# Mutating a minibinder against a flavobacterial cofactor biosynthesis protein

The target was a dinitrogenase iron-molybdenum cofactor biosynthesis domain-containing protein from Flavobacteriia.

Target sequence: MKIKVAITSQNKRTVTKHAGECRNFLIYTIEDEKVISKEVMSLGDNQTLKYTFHEDTSDIPFNPIYDMDILLTGSIGRGGVNKLAMNNVAAYVIQEKDPDIAVEKLLNGTLEAFEPVSHHHHHDHDHHKHHQHEHSHSGGGCGGNCGHHH

Starting binder sequence: NLPPQAVPNSPIRFYIEVRGEAAEEEEEEEPSEEELERLVEENPNSPYFQQFRRRLRRRYGGEIPERRLVLAFVRLLRLLLRLYLRFRRRR

A model of the two together, with the target as the first chain:
């Protein structure tokens, strides 16, 4: 049976970053623990993975990366990793820059994986819920929780 | 605002759920291919194995011998476990 590994490779030569924006991928087909083919797959500008990361799955147009078993990339957001995982695509961040070596290391068990880009809060420009209790005189200080937004 | 983090990839979820506490052991060694085959054969109704089965049926256009499906899943799981165990050790 064949296993498919996609690698983000915008320049078609190295493992590149920013999987959500990437248009070019190297597709390795593996059978019996050997690479049997390596091909370039190119997406259109409106077919990049970022358009699949924030939409309802039922409304997402077909994207051929979702037919892969593994995605290797120089960087991807944690939300992207999770969205791909929900659709049975294992996404991993790697530091190896040579895609052939990355696949060789995957197959022999020496490839290292790293954290995706952290999911983080949007800055709240005006999140003041809580400030109400900085100074109250009754009760020996603030009543409630207002002084804890810092 | 955002939903909670979604689950990890399906093959690793299979392993974590089937092995339970053993999968979380600090010094866990990479399981053998034979051990993984047994785990998959003992858990044929796992939704994570069934998702993989559906993908392969679409990829090959129909009938696939069950033994070949099990072996393919085991080999994919081995590749992913090596990454996962190395990643977990680094925290």
């Amino acid at each position: 049976m064949k296993i498919k590994v996609a690698i983000t490779s915008q320049n078609k030569r190295t493992v590149t970053k920013h999987a959500g924006e990437c248009r070019n991928f190297l597709i390795y087909t593996i059978e019996d623990e050997k690479v049997i083919s390596k091909e370039v797959m190119s997406l259109g500008d409106n077919q990049t993975l970022k358009y699949t990361f924030h939409e309802d799955t039922s409304d997402i147009p077909f994207n051929p990366i979702y037919d892969m078993d593994i995605l290797l990339t120089g960087s991807i957001g944690r939300g992207g990793v999770n969205k791909l995982a929900m659709n049975n695509v294992a996404a991993y961040v790697i530091q190896e820059k040579d895609p052939d070596i990355a696949v060789e290391k995957l197959l022999n068990g020496t490839l290292e994986a790293f954290e995706p880009v952290s999911h983080h809060h949007h800055h709240d420009h005006d999140h003041h819920k809580h400030h109400q209790h900085e100074h109250s005189h009754s009760g020996g200080g603030c009543g409630g929780n207002c002084g804890h937004h810092h | 605002n955002l939903p909670p983090q979604a689950v990890p990839n399906s093959p690793i979820r299979f392993y974590i759920e089937v092995r339970g506490e053993a999968a979380e052991e600090e010094e866990e060694e990479e399981p053998s291919e034979e051990e993984l085959e047994r785990l998959v054969e003992e858990n044929p109704n796992s939704p994570y194995f069934q998702q993989f089965r559906r993908r392969l049926r679409r990829r090959y256009g129909g009938e696939i011998p069950e033994r070949r499906l099990v072996l393919a899943f085991v080999r994919l799981l081995r590749l992913l476990l090596r990454l996962y165990l190395r990643f977990r050790r680094r925290r």

All structures and binding effects here came from computation, not measurement.

## The N-terminal loop and helices 4 and 5

Trial 1 swapped A6I+R55K into the starting design and boosted predicted binding. In the binder's N-terminal loop, A6 had made no steady contact, whereas I6 reached target Y92. On helix 4, K55 kept the arginine's hydrogen bonds to the backbone of target M68 and N88 and packed against D67, but gave up the bonds to Y66 and N87 and the salt bridge to D69. Binder R58 gained a salt bridge to target D67. Covering the tyrosine ring with a larger hydrophobic side chain may have helped, though neither mutation was tested alone. This variant became the working design.

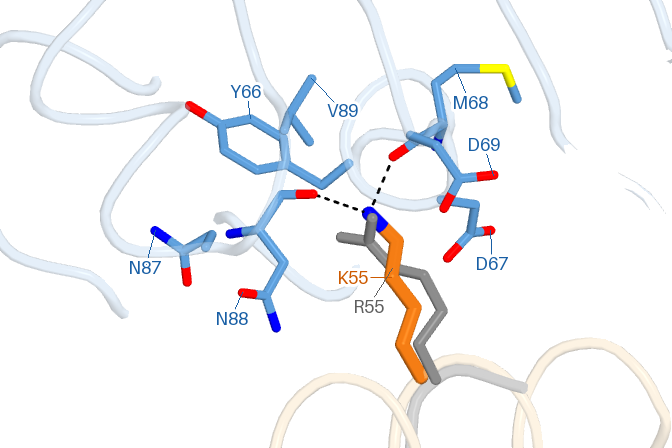
R55K beside target Y66 to D69 and N87 to V89, with the old side chain gray, the new one orange and target residues blue. In every panel, a dashed line is a polar contact in that particular model; only those that persist from model to model count as bonds in the text.

In trial 2, the binder carrying P8L+L76F formed a predicted interaction about as strong as the working design's. Loop residue 8 only grazed the target as either proline or leucine. On helix 5, F76 lay against target I3, D69 and I70, just as L76 had, so this largely hydrophobic patch apparently accepted a ring without rewarding it. Neither mutation was kept.

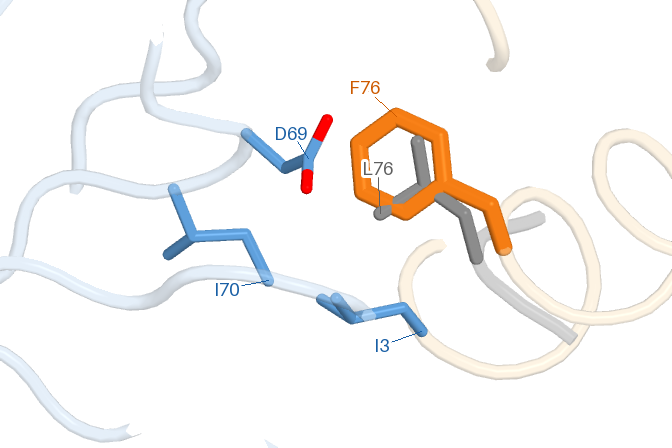
L76F with target I3, D69 and I70.

Trial 3 tested Q5Y+L79F, and the computed affinity was lower than the working design's. Loop residue 5 touched target E115 before and after. On helix 5, L79 had rested on target L106 and L107, while F79 kept L107 but traded L106 for E33. Exchanging a leucine neighbour for a charged one could explain the drop, although Q5Y may have contributed. The pair was discarded.

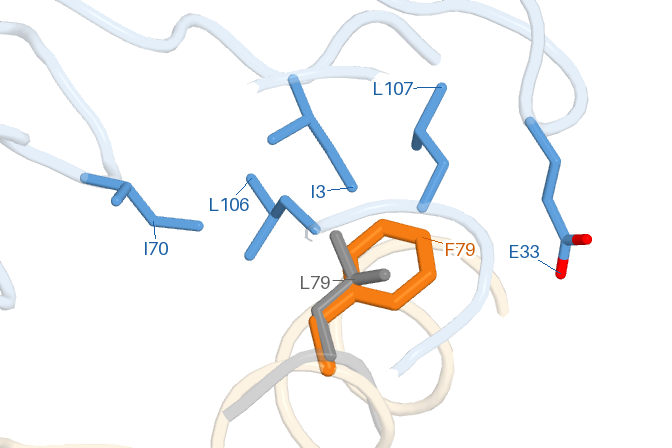
L79F among target I3, E33, I70, L106 and L107.

In trial 4, the outcome of A72P+R82Q was a less stable modelled complex. P72 still touched target M1. Q82 stayed against target G109 but lost the arginine's hydrogen bond to the L107 backbone. Binder R68, L79 and L80 also lost their respective contacts with target M1, L106 and Y92. Proline cannot donate a helical backbone hydrogen bond, so a disturbed helix 5 was a plausible cause. The working design stayed as it was.

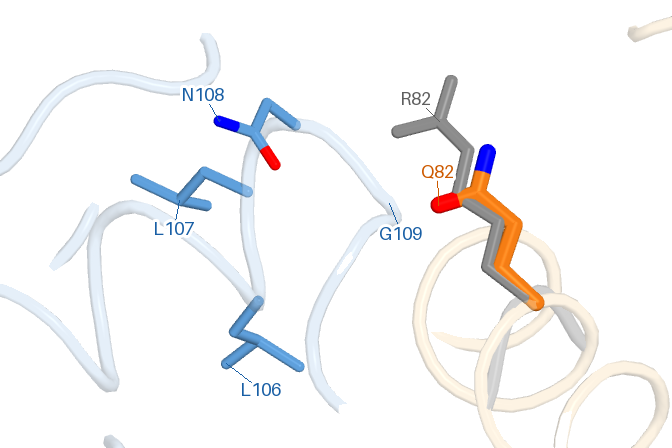
R82Q next to target L106, L107, N108 and G109.

Trial 5 put L83D+F87V into the working design and severely impaired predicted binding. Toward the end of helix 5, L83 had nestled among target Y92, L106 and L111, while D83 barely reached Y92 and L111. V87 lost the phenylalanine's contacts with target F114 and E115, and the salt bridges of binder R78 and R86 disappeared too. A carboxylate is costly to bury among hydrophobic residues, and valine was probably too short to replace the ring. Both mutations were dropped.

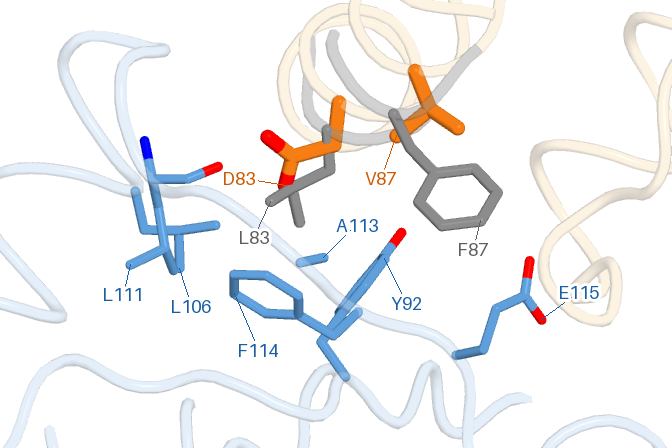
L83D+F87V with target Y92, L106, L111 and A113 to E115.

## The polar rim and the neighbouring leucines

With Q51R+R68E in trial 6, the binder roughly matched the working design in predicted binding strength. On helix 4, Q51 had only brushed target M86 and N88, whereas R51 packed against N88 and made a backbone hydrogen bond with it. On helix 5, E68 retained little of the arginine's contact with target M1, and binder R58 lost its salt bridge. Gains and losses may have cancelled, or all been minor. The pair was not adopted.

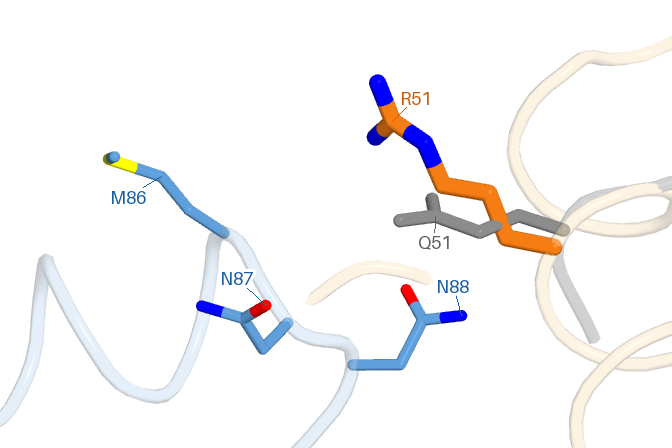
Q51R beside target M86, N87 and N88.

The trial 7 variant, K55S+L80W, had far lower expected affinity than the working design and was set aside. It could not be placed reliably on the target, so there were no new contacts to read. L80 had fitted among target I70, A90 and Y92, where tryptophan may have been too bulky. Serine was probably too short to reach the backbone of target M68 and N88 as K55 had. Either mutation could have been responsible.

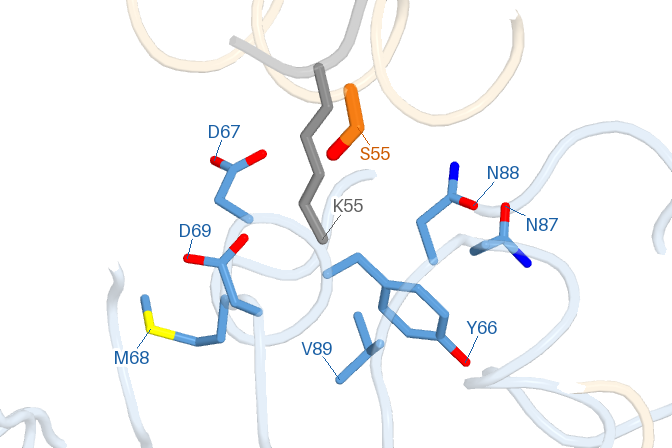
K55S with target Y66 to D69 and N87 to V89.

Trial 8, E33D+R82Q, left the stability of the modelled complex essentially unchanged. Binder residue 33, on helix 3, had no steady target contact in either form. Q82 again kept target G109 and lost the hydrogen bond to L107. That bond therefore looked dispensable, which pointed to A72P as the likelier problem in trial 4. The working design was retained.

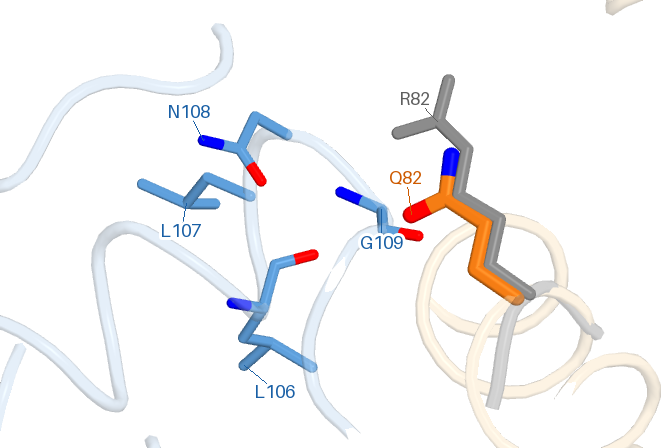
R82Q against the target stretch from L106 to G109.

Introduced into the working design in trial 9, Q51H+R86G weakened predicted binding. H51 settled against target N88. On helix 5, R86 had hydrogen-bonded to the backbone of target T110 and formed a salt bridge with E112, and glycine did neither. Binder R90 also came away from target F114, and R58 lost its salt bridge. Removing the charge pair with E112 while placing flexible glycine in a helix seemed the likeliest cost. Neither mutation went forward.

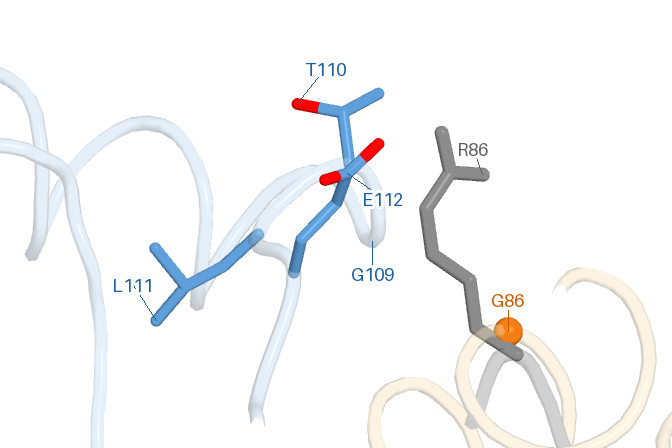
R86G near target G109, T110, L111 and E112.

Carrying K55Y+L79I in trial 10, the binder was predicted to hold the target about as well as the working design. Y55 hydrogen-bonded to the backbone of target D67 and M68 and leaned on N88, suggesting that reach and a hydrogen-bond donor mattered more here than charge. I79 kept target L106 but not L107, and binder R59 and Y60 lost their bonds to the backbone of target D67 and K2, respectively. The pair was tolerated but not kept.

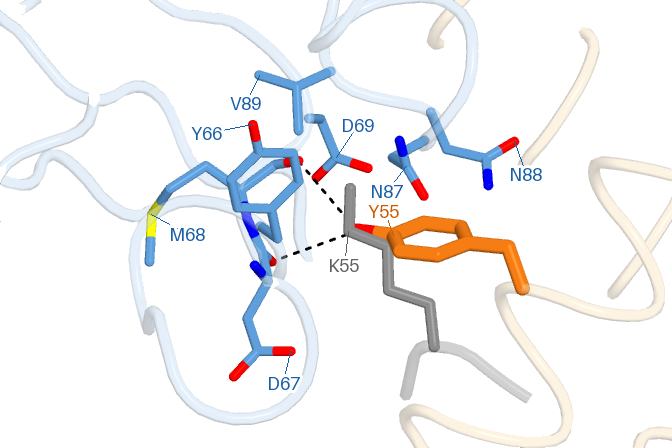
K55Y among target Y66 to D69 and N87 to V89.

## The face of helix 5 and the target's N-terminus

For L76A+L80A in trial 11, computed affinity fell far below that of the working design. The two leucines had together covered target I3, D69, I70, A90 and Y92. A76 scarcely reached I3, and A80 made only a backbone hydrogen bond with Y92. Binder Y60 and I64 also lost target M1. Because alanine suits helices well, the loss of buried hydrophobic surface was a likelier explanation than a weakened helix. The leucines stayed in the working design.

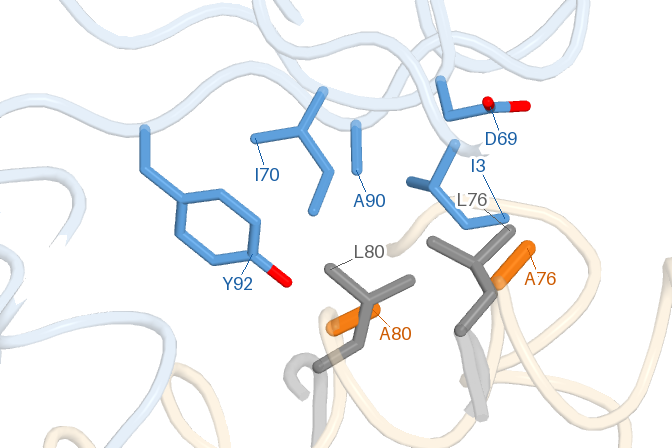
L76A+L80A with target I3, D69, I70, A90 and Y92.

The outcome of Y60L+R86Y in trial 12 was a destabilized predicted complex. On helix 4, L60 still touched target M1 but lacked the tyrosine's hydrogen bond to the K2 backbone. Y86 only skimmed target G109 and E112, with no salt bridge, and binder R90 lost target A113 and F114. The result agreed with trial 9 in suggesting a preference for positive charge opposite E112, although R86 changed alongside another residue both times. The variant was discarded.

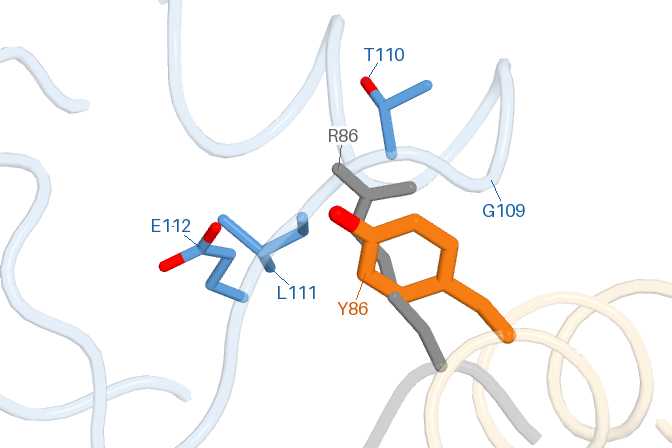
R86Y beside target G109 to E112.

Trial 13 swapped in L76I+R82H, which impaired predicted binding. I76 kept target I3 and D69 but no longer reached I70. H82 stayed on target G109 without the bond to L107, and binder R58 and R78 lost their salt bridges. Since losing the L107 bond had been tolerated in trial 8, the branched isoleucine was the more likely culprit: both leucine and phenylalanine had reached I70. A cost from histidine could not be excluded, and neither mutation was kept.

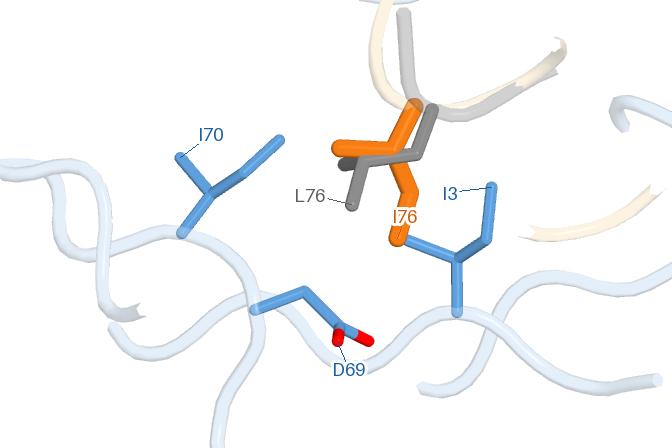
L76I next to target I3, D69 and I70.

Carrying R75F+F87Y in trial 14, the binder formed a stronger predicted interaction than the working design. On helix 5, R75 had made a salt bridge to target D32, while F75 instead packed against I3, I30 and E33. Y87 gave up packing with target F114 but stayed on E115 and added a hydrogen bond to it. Binder S10 also gained contact with target N88. The ring at 75 plausibly extended the hydrophobic face onto two isoleucines, and the hydroxyl at 87 may have suited the glutamate, but their contributions were not separated. Both mutations entered the working design.

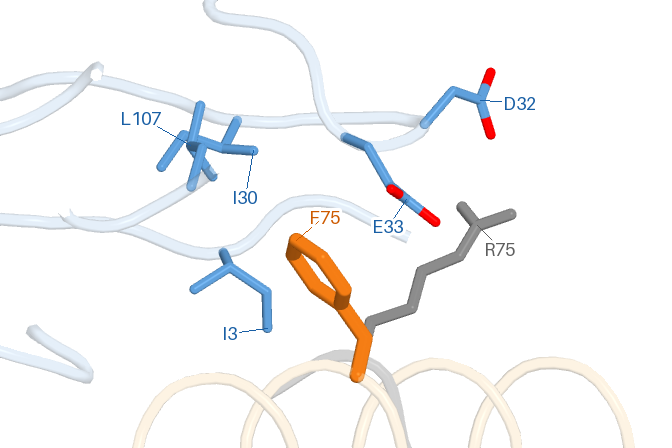
R75F among target I3, I30, D32, E33 and L107.

In trial 15, the R59S+L83D variant had far lower expected affinity than the new working design, and no reliable bound arrangement emerged. On helix 4, R59 had bonded to the backbone of target K2 and D67, lain along K4 and paired with D69, a network that serine could hardly span. L83D again put a charge opposite a hydrophobic patch. Both variants containing it fared very poorly, though neither isolated it. The pair was rejected.

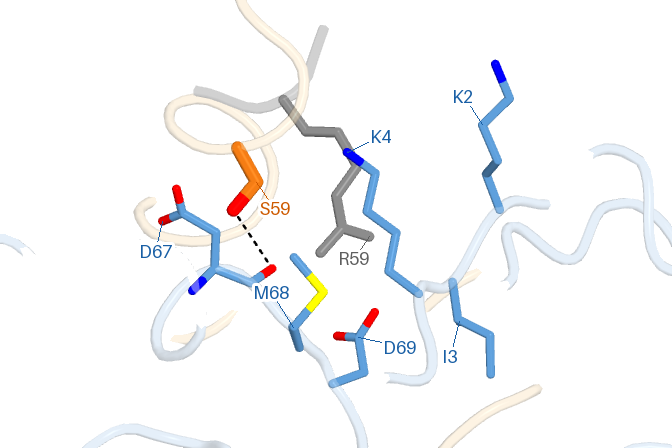
R59S with target K2 to K4 and D67 to D69.

## The whole interface

The best design was that of trial 14, carrying A6I+R55K+R75F+F87Y. It was predicted to bind far better than the starting design, with a confidently modelled interface.

Final binder sequence: NLPPQIVPNSPIRFYIEVRGEAAEEEEEEEPSEEELERLVEENPNSPYFQQFRRKLRRRYGGEIPERRLVLAFVFLLRLLLRLYLRYRRRR

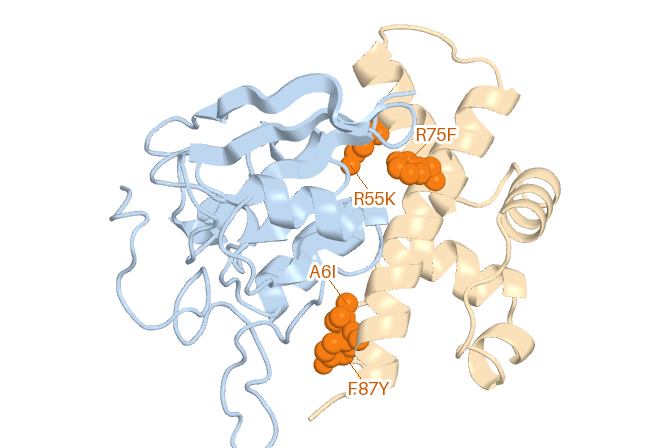
The whole final complex, with the target pale blue, the binder pale orange and the side chains changed by A6I+R55K+R75F+F87Y as orange spheres.

Because mutations came in pairs, the preferences of single positions remained inferences. The predictions favored a continuous hydrophobic face on binder helix 5: leucine or phenylalanine at 76 reaching target I70, an aliphatic residue at 79 on target L106, and leucines at 80 and 83 around target Y92. They also favored extending that face with F75 together with Y87, and pairing I6 in the loop with K55 on helix 4.

Around this core, the predictions favored long hydrogen-bond donors at binder 55, 59 and 60 to meet the target's backbone, with R59 and R86 opposite target D69 and E112. Binder positions 8, 33, 51, 68 and 82 each tolerated at least one replacement. The predictions argued against a negative charge at 83, alanines at 76 and 80, and proline or glycine within helix 5. They also disfavored variants with tryptophan at 80, phenylalanine at 79, isoleucine at 76, or short side chains at 55, 59 or 87.